# Shaping an antibody Fv against a DUF4440 protein

Our target is a DUF4440 domain-containing protein from Betaproteobacteria, and the sequence we use may be just one domain of it. The site is largely helical and lies near the N-terminus, with contributions from loops and a strand.

Here is the target: MDPTLTQQLSQQEALLHRPEIRNQPGRVSQLLHPAFEETGRSGQRYTREQVLEALRNESDAAEIVADGYAATELAPGVALLTYRSTQRDAQGLRSKHTLRSSIWLLTDGHWQLRYHQGTPAQDIW

And here is the starting antibody Fv: VH: EVQLQQSGAELVKPGASVKISCKASGYSLRFSDINWVKQSRGKSLEWIGYIALFNGYINYNQRFKGKATLTVDKSSSTAYIQLNSLTSEDSAVYYCARMDLTYGAGMDYWGQGTSVTVSS VL: DIVMTQTTSSLSASLGDRVTISCRASQDVRSFLNWYQQKPDGTVKLLLYYAKKLQSGVPSRFSGSGSGTDYSLTISNLEPEDIATYYCQQSKSESYTFGGGTKLEIK

The predicted pose of the binder on its target:
Amino acid sequence: MDPTLTQQLSQQEALLHRPEIRNQPGRVSQLLHPAFEETGRSGQRYTREQVLEALRNESDAAEIVADGYAATELAPGVALLTYRSTQRDAQGLRSKHTLRSSIWLLTDGHWQLRYHQGTPAQDIW
Amino acid sequence: EVQLQQSGAELVKPGASVKISCKASGYSLRFSDINWVKQSRGKSLEWIGYIALFNGYINYNQRFKGKATLTVDKSSSTAYIQLNSLTSEDSAVYYCARMDLTYGAGMDYWGQGTSVTVSS
Amino acid sequence: DIVMTQTTSSLSASLGDRVTISCRASQDVRSFLNWYQQKPDGTVKLLLYYAKKLQSGVPSRFSGSGSGTDYSLTISNLEPEDIATYYCQQSKSESYTFGGGTKLEIK
């Protein structure tokens, strides 16, 4: 039984939220397309190498809580994944409500994250 | 219920190779790492490496590169370790252990262990 | 490699005691540290992950503490089934390492 595209891509995206994966550059790099880049909530752009370095040095990261995943295959081997996220601090308080978009590319039989962008949400939940 | 069932004990001659199987059941392997761990008699646990099942990434302990080869057969949900050029120092119990990437960070389920004895 | 040191190789205690097993890393492991129990028959079980989080099905008398380079496993109200060897293991680096183990025996 093959999982749905949404199920597969949301699971791969969620791995990038977990501290134990984020701390493992070898695993993160396997999920990222060679030309990966992202734009953060601040509008700051980051290259693949900048993201890998930032994750390697990350400490005390707040928990990323995400839901509302929806995937659309825009063309053969090209998928848009959209979802929303928050951060939960040690006290359980949520902040940084974000609408997120990711482009995943099917490369050599594996989906890799080509682009990610977070936009501060106007409506919170 | 998650179970990891390993193949049986091996008695082999120096210089030979051995292949140990680890059959997984009771869960999806998609986002699991299968780790291999060596324990010589009376000694601590020594991590050999893992194979990440969602993308086939293999990470070896540098000390076991060339000694161990990790593979998986997704159709049978079975992971393998092949040990080459065996010497008496390779005599040990070999465990497989799962790490579920979507929940915890530990090796949460272990196989029963496979004893390998290298004798002349 | 990050060296994990359990300086106490063997520990003897009475039923009902509170025991603490120490684990020191050669460098900061940022709480990427797990604890395992190996029974005398060789059966291995995860007790705690991320230094302090209790694995499902593990009794609450097990707890973890520490940060940085120094970590501890505490067993309160020691029971007969706790006879085992206890190992710490770090997953901060991509080359996982275990401590030498602490064998717990009942007096």

Residues are numbered sequentially along each chain. HC and LC mark the antibody's heavy and light chains, and residues without either label belong to the target. Every structure here is computed rather than measured, as is every verdict on whether binding rises, falls or holds steady.

At the start, the HC covers the target around Leu15 and Arg27, while the LC lies along Pro19 to Gly26. Each trial mutates the best design so far, which we call the baseline, and is compared with it.

## Trial 1: HC Phe54Leu and LC Glu94Met

Together, HC Phe54Leu and LC Glu94Met are predicted to impair binding severely. In the baseline, HC Phe54 in CDR-H2 rests on Leu15 and Leu31. LC Glu94 in CDR-L3 lies against Gln24 and Pro25 and hydrogen-bonds to the Gly26 backbone.

Leucine offers less hydrophobic surface, and methionine lacks the carboxylate, so either could be costly. The variant has no reliable placement on the target, and we keep the baseline.

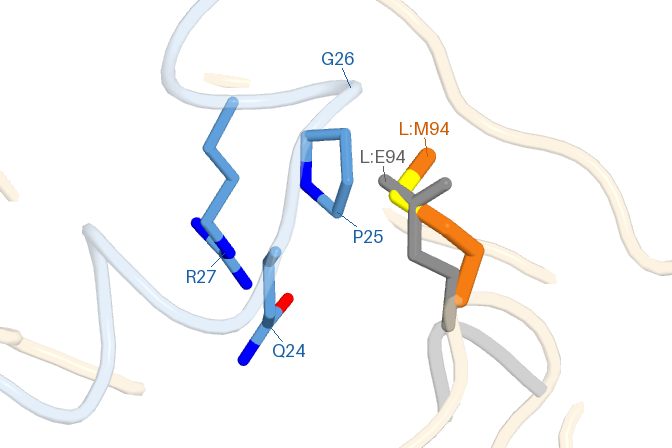
LC Glu94Met is shown near Gln24, Pro25, Gly26 and Arg27, with the old side chain gray, the new one orange and the target's residues blue. The close-ups each come from a single predicted structure, whose polar contacts are dashed; the text counts only contacts that most of the models share.

## Trial 2: LC Ser91Leu and LC Glu94Tyr

With LC Ser91Leu and LC Glu94Tyr, we predict sharply impaired binding. Both sit in CDR-L3, where the backbone of LC Ser91 hydrogen-bonds to Gln24. Leucine adds bulk there, while tyrosine replaces the acid beside Gly26 with a large ring. Crowding is plausible, but without a dependable model of the complex we cannot tell. Neither is retained.

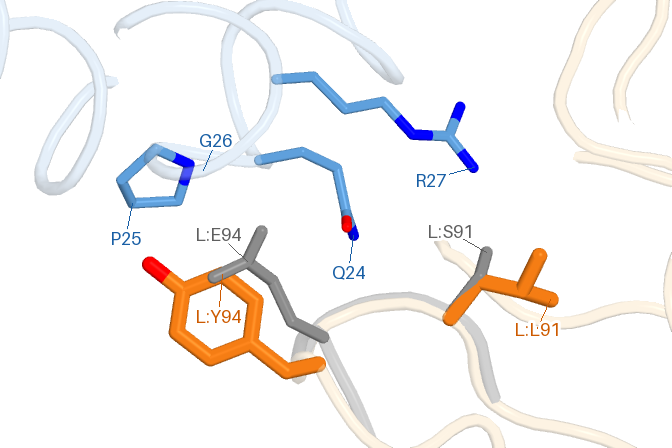
LC Glu94Tyr and LC Ser91Leu appear near target residues Gln24 to Arg27, with the variant laid onto the earlier design's pose.

## Trial 3: HC Phe31His and LC Arg30Leu

Combining HC Phe31His with LC Arg30Leu is predicted to impair binding greatly. HC Phe31 in CDR-H1 covers Gln11, Gln12 and Leu15 on a helix, and histidine is smaller and more polar. LC Arg30 in CDR-L1 hydrogen-bonds to the backbone of Arg56 and Glu58, which a leucine side chain cannot do. No convincing complex emerges, and the baseline stands.

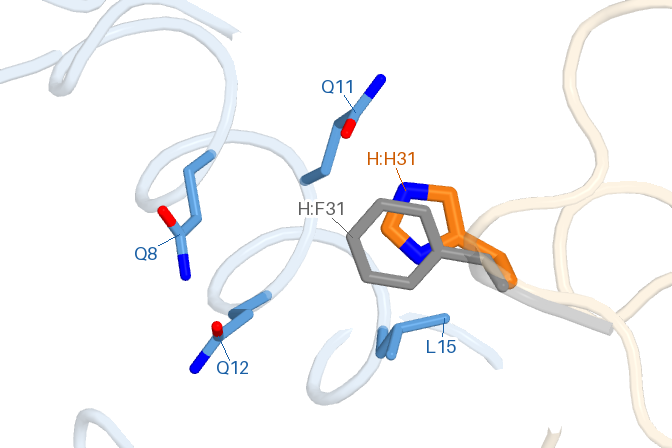
HC Phe31His is seen beside Gln8, Gln11, Gln12 and Leu15, with the variant superimposed on the earlier design's pose.

## Trial 4: HC Tyr103Leu and LC Phe32Lys

For HC Tyr103Leu with LC Phe32Lys, the prediction is heavily impaired binding. HC Tyr103 in CDR-H3 only grazes Arg18, whereas LC Phe32 in CDR-L1 lies across Pro19, Glu20 and Asn23. Trading that broad ring for a flexible, charged chain seems the likelier problem, though the mutations are not separated and the variant's position is uncertain. We discard both.

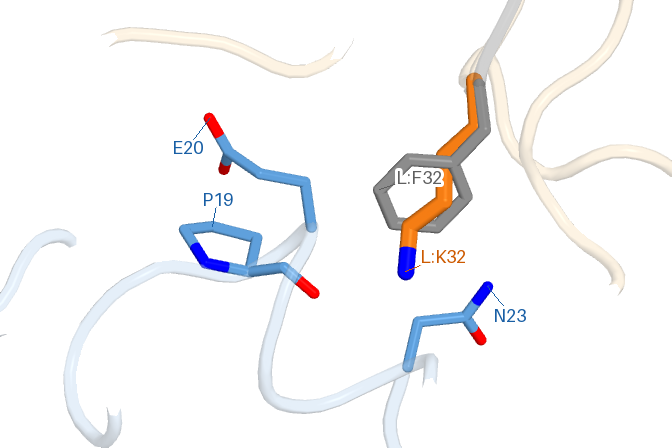
LC Phe32Lys is drawn with Pro19, Glu20 and Asn23, the variant overlaid on the earlier design's pose.

## Trial 5: LC Glu94Asp

On its own, LC Glu94Asp is predicted to impair binding. Aspartate keeps the charge but is a carbon shorter. It still touches Gln24, yet loses Pro25 and the hydrogen bond to Gly26. Elsewhere, LC Lys92 gives up its backbone bond to Asn23, and HC Leu101 picks up Leu15. In this version of the loop, the shorter acid seems to fall short, so we stay with the baseline.

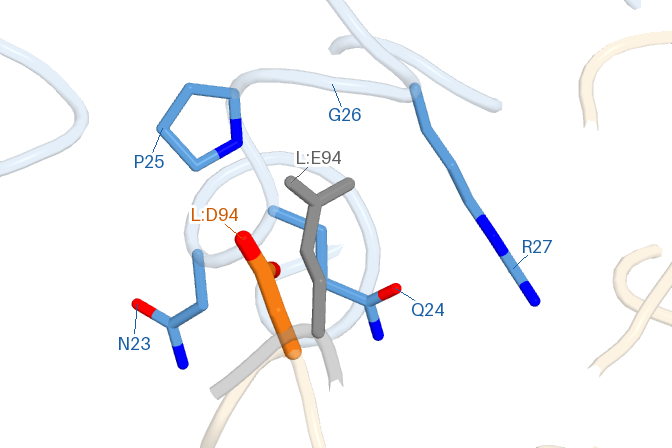
LC Glu94Asp sits beside target residues Asn23 to Arg27.

## Trial 6: LC Ser93Gly

LC Ser93Gly is predicted to improve binding. The serine's backbone hydrogen-bonds to Gln24, while the glycine hardly touches it, and over in CDR-H2, HC Asn55 comes to rest against His110. The local contacts do not explain the gain, although glycine may let CDR-L3 bend more comfortably. This becomes our baseline.

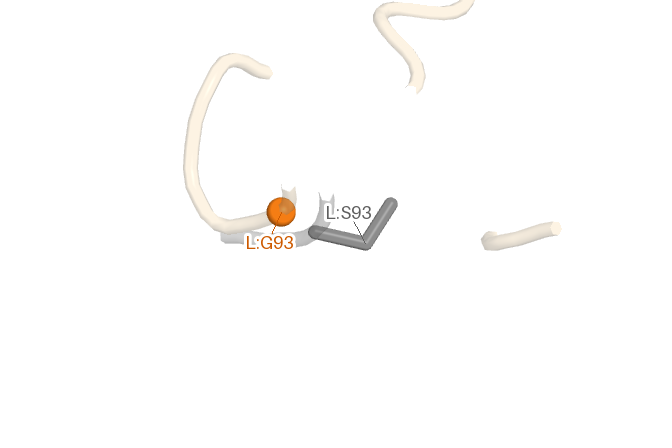
LC Ser93Gly is shown alone, with no target residue close enough to draw.

## Trial 7: HC Gly104Asn

We predict that HC Gly104Asn impairs binding substantially. The backbone of this CDR-H3 glycine hydrogen-bonds to Arg18. Asparagine merely brushes that residue, and LC Tyr96 also loses a hydrogen bond to Gln24. The loop may need a shape that only glycine adopts easily, and the glycine stays.

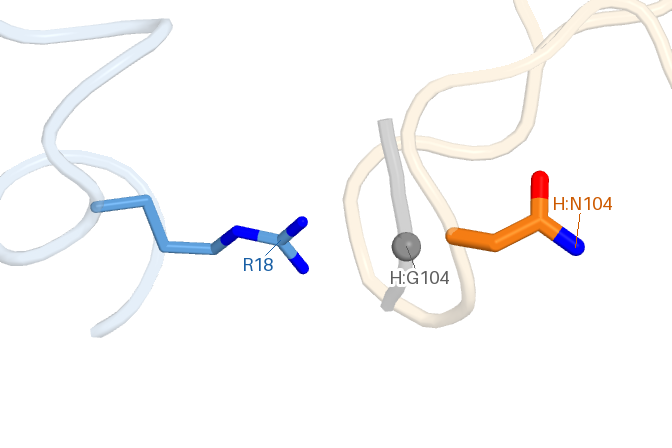
HC Gly104Asn is shown next to Arg18.

## Trial 8: HC Met99Glu and HC Ala105Ser

Binding is predicted to be badly impaired by HC Met99Glu with HC Ala105Ser. In CDR-H3, HC Met99 makes glancing contact with Arg27, and HC Ala105 sits against Glu20. An acid near arginine sounds attractive, but both mutations make the loop more polar, which can be costly if the new groups are buried. The variant finds no trustworthy binding position, so that remains a guess. We drop both.

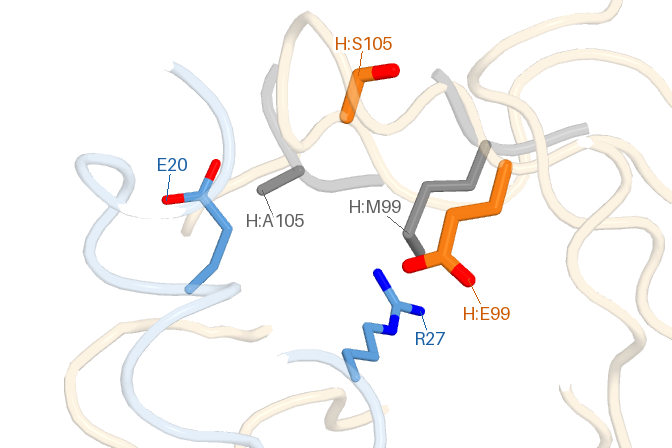
HC Ala105Ser and HC Met99Glu are drawn with Glu20 and Arg27.

## Trial 9: HC Arg30Phe and HC Tyr103Lys

HC Arg30Phe together with HC Tyr103Lys is predicted to improve binding. In CDR-H1, HC Arg30 touches and hydrogen-bonds to Gln8. Phenylalanine gives up the bond but covers both Gln8 and Pro3, whose ring suits an aromatic partner. HC Phe31 now reaches Gln8 too.

Where HC Tyr103 skims Arg18, the lysine hydrogen-bonds to it through its backbone, as does HC Thr102, replacing the bond from HC Gly104. LC Arg30 gains a bond to the Ser59 backbone, while HC Ala105 leaves Glu20 and LC Phe32 leaves Asn23. We cannot divide the credit, and both mutations go forward.

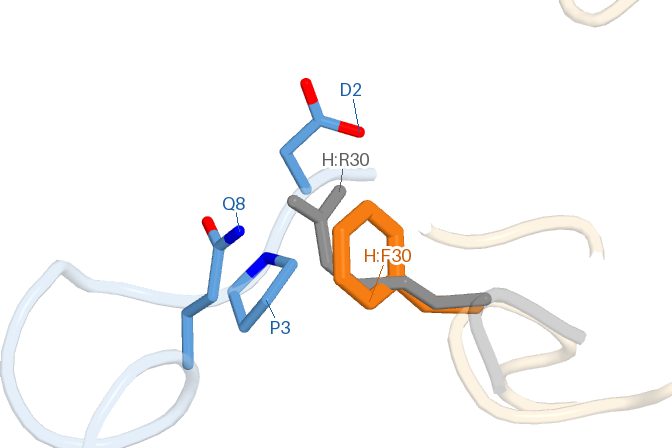
HC Arg30Phe appears with Asp2, Pro3 and Gln8.

## Trial 10: HC Phe31Ile and LC Phe32Trp

Pairing HC Phe31Ile with LC Phe32Trp is predicted to impair binding markedly. The isoleucine keeps Gln11 and Leu15 but loses Gln8 and Gln12, suggesting that a branched chain cannot span the helix as a ring does. The tryptophan touches Pro19 and Glu20 as before, though its bulk could also contribute. LC Arg30 loses its bond to Ser59, and HC Leu101 gains contact with Arg27. The baseline is unchanged.

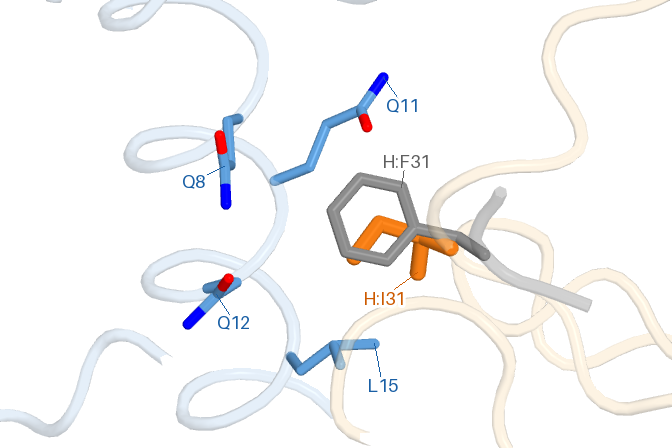
HC Phe31Ile is shown against Gln8, Gln11, Gln12 and Leu15.

## Trial 11: HC Gly56Asp and LC Glu94Asp

With HC Gly56Asp and LC Glu94Asp, the prediction is improved binding. In CDR-H2, the glycine scarcely reaches His110, whereas aspartate lies against it and hydrogen-bonds to it, a natural pairing of carboxylate and imidazole.

Unlike in trial 5, LC Asp94 preserves the glutamate's contacts with Gln24, Pro25 and Gly26, perhaps because its neighbor is now glycine. That LC Gly93 gains a backbone-to-backbone bond with Asn23. LC Phe32 regains Asn23 and LC Tyr96 settles against Gln24, though LC Arg30 loses a bond to Asn23. Neither mutation is tested alone on this baseline, and we adopt the pair.

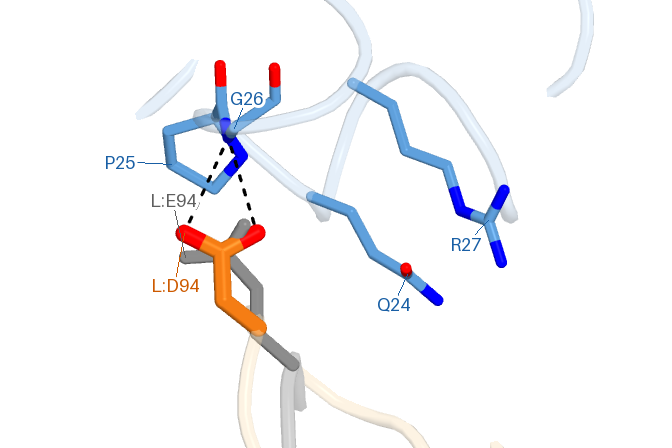
LC Glu94Asp is drawn with Gln24, Pro25, Gly26 and Arg27.

## Trial 12: LC Lys92Met

LC Lys92Met is predicted to leave binding about the same. This CDR-L3 lysine is only just in touch with Asn23, and methionine fits against it more fully. Extra nonpolar contact with this polar residue apparently buys little, so we keep the lysine.

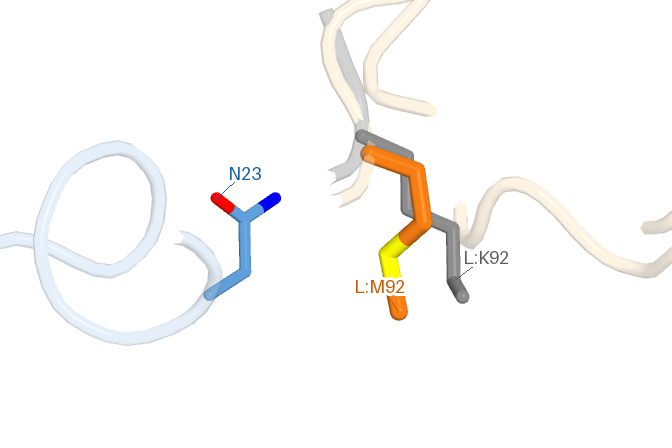
LC Lys92Met is seen beside Asn23.

## Trial 13: HC Phe31Trp and LC Ser91Gly

Predicted binding is essentially preserved with HC Phe31Trp and LC Ser91Gly. Tryptophan covers the same Gln8, Gln11, Gln12 and Leu15 as phenylalanine, consistent with a large ring suiting this helix. LC Ser91 by now only grazes Asn23 and Gln24, and glycine restores a backbone bond to Gln24. HC Thr102 gains Gln11, while HC Asn55 loses His110. With no net advantage, neither mutation is kept.

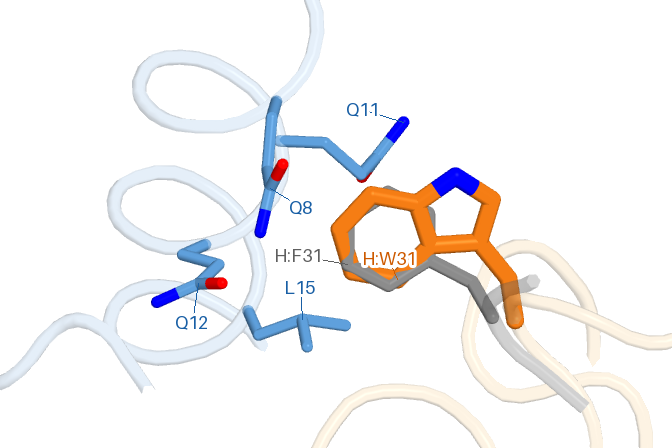
HC Phe31Trp lies beside Gln8, Gln11, Gln12 and Leu15.

## Trial 14: HC Tyr57Trp

HC Tyr57Trp is predicted to preserve binding. Either ring at this CDR-H2 position lies on Gly26, Arg27 and Gln30, so tyrosine seems to supply enough flat surface already. The baseline stays.

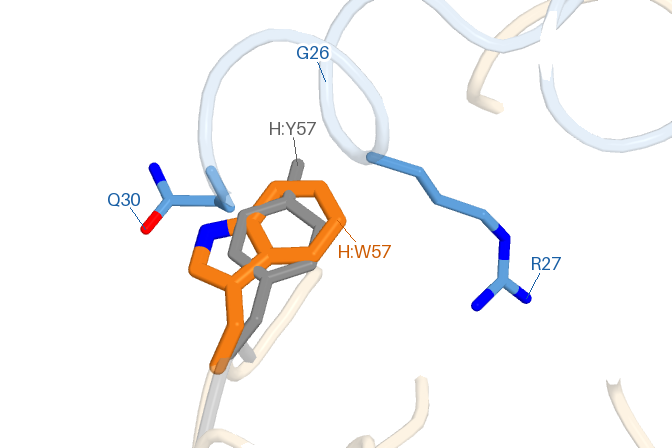
HC Tyr57Trp is shown with Gly26, Arg27 and Gln30.

## What this target wants

The best design comes from trial 11 and is predicted to bind far better than the start, with a confidently modelled interface. It carries HC Arg30Phe, HC Gly56Asp, HC Tyr103Lys, LC Ser93Gly and LC Glu94Asp.

Here is its sequence: VH: EVQLQQSGAELVKPGASVKISCKASGYSLFFSDINWVKQSRGKSLEWIGYIALFNDYINYNQRFKGKATLTVDKSSSTAYIQLNSLTSEDSAVYYCARMDLTKGAGMDYWGQGTSVTVSS VL: DIVMTQTTSSLSASLGDRVTISCRASQDVRSFLNWYQQKPDGTVKLLLYYAKKLQSGVPSRFSGSGSGTDYSLTISNLEPEDIATYYCQQSKGDSYTFGGGTKLEIK

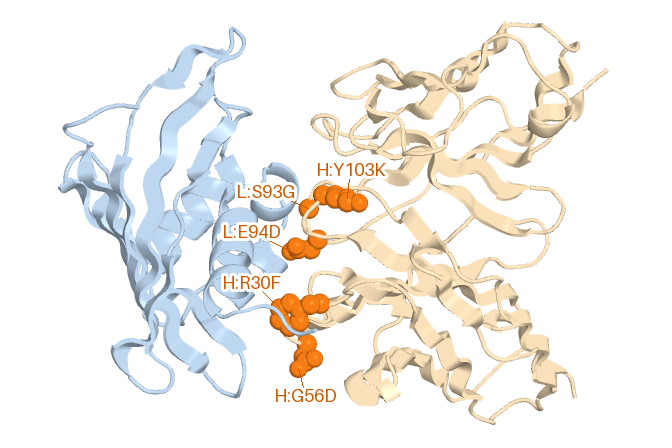
The whole final complex is shown with the target pale blue, the binder pale orange and side chains that differ from the start as orange spheres.

The predictions favor broad aromatic side chains over the target's helices. HC Phe30, Phe31 and Phe54 cover the surface from Pro3 through Leu15 to Leu31. HC Tyr57 lies over Gly26 and Gln30, and LC Phe32 over Pro19 and Glu20. Tryptophan appears tolerated at HC 31 and HC 57, without evident benefit.

They also favor well-placed polar partners. HC Asp56 meets His110, an acid at LC 94 meets the Gly26 backbone, and LC Arg30 forms a salt bridge with Asp60. Arg27 is held by HC Asp33, HC Tyr50 and LC Tyr96, though no trial mutates them. Arg18 and Asn23 take hydrogen bonds from the antibody's backbone, and glycine is favored at HC 104 and LC 93, probably for the loop shapes it allows.

The predictions argue against asparagine at HC 104, and against shortening LC 94 in the original CDR-L3. More tentatively, because these mutations come in pairs, avoid shrinking the rings at HC 31 and HC 54, replacing LC Phe32 or LC Arg30, adding bulk at LC 91, removing the acid at LC 94, or making HC 99 and HC 105 more polar.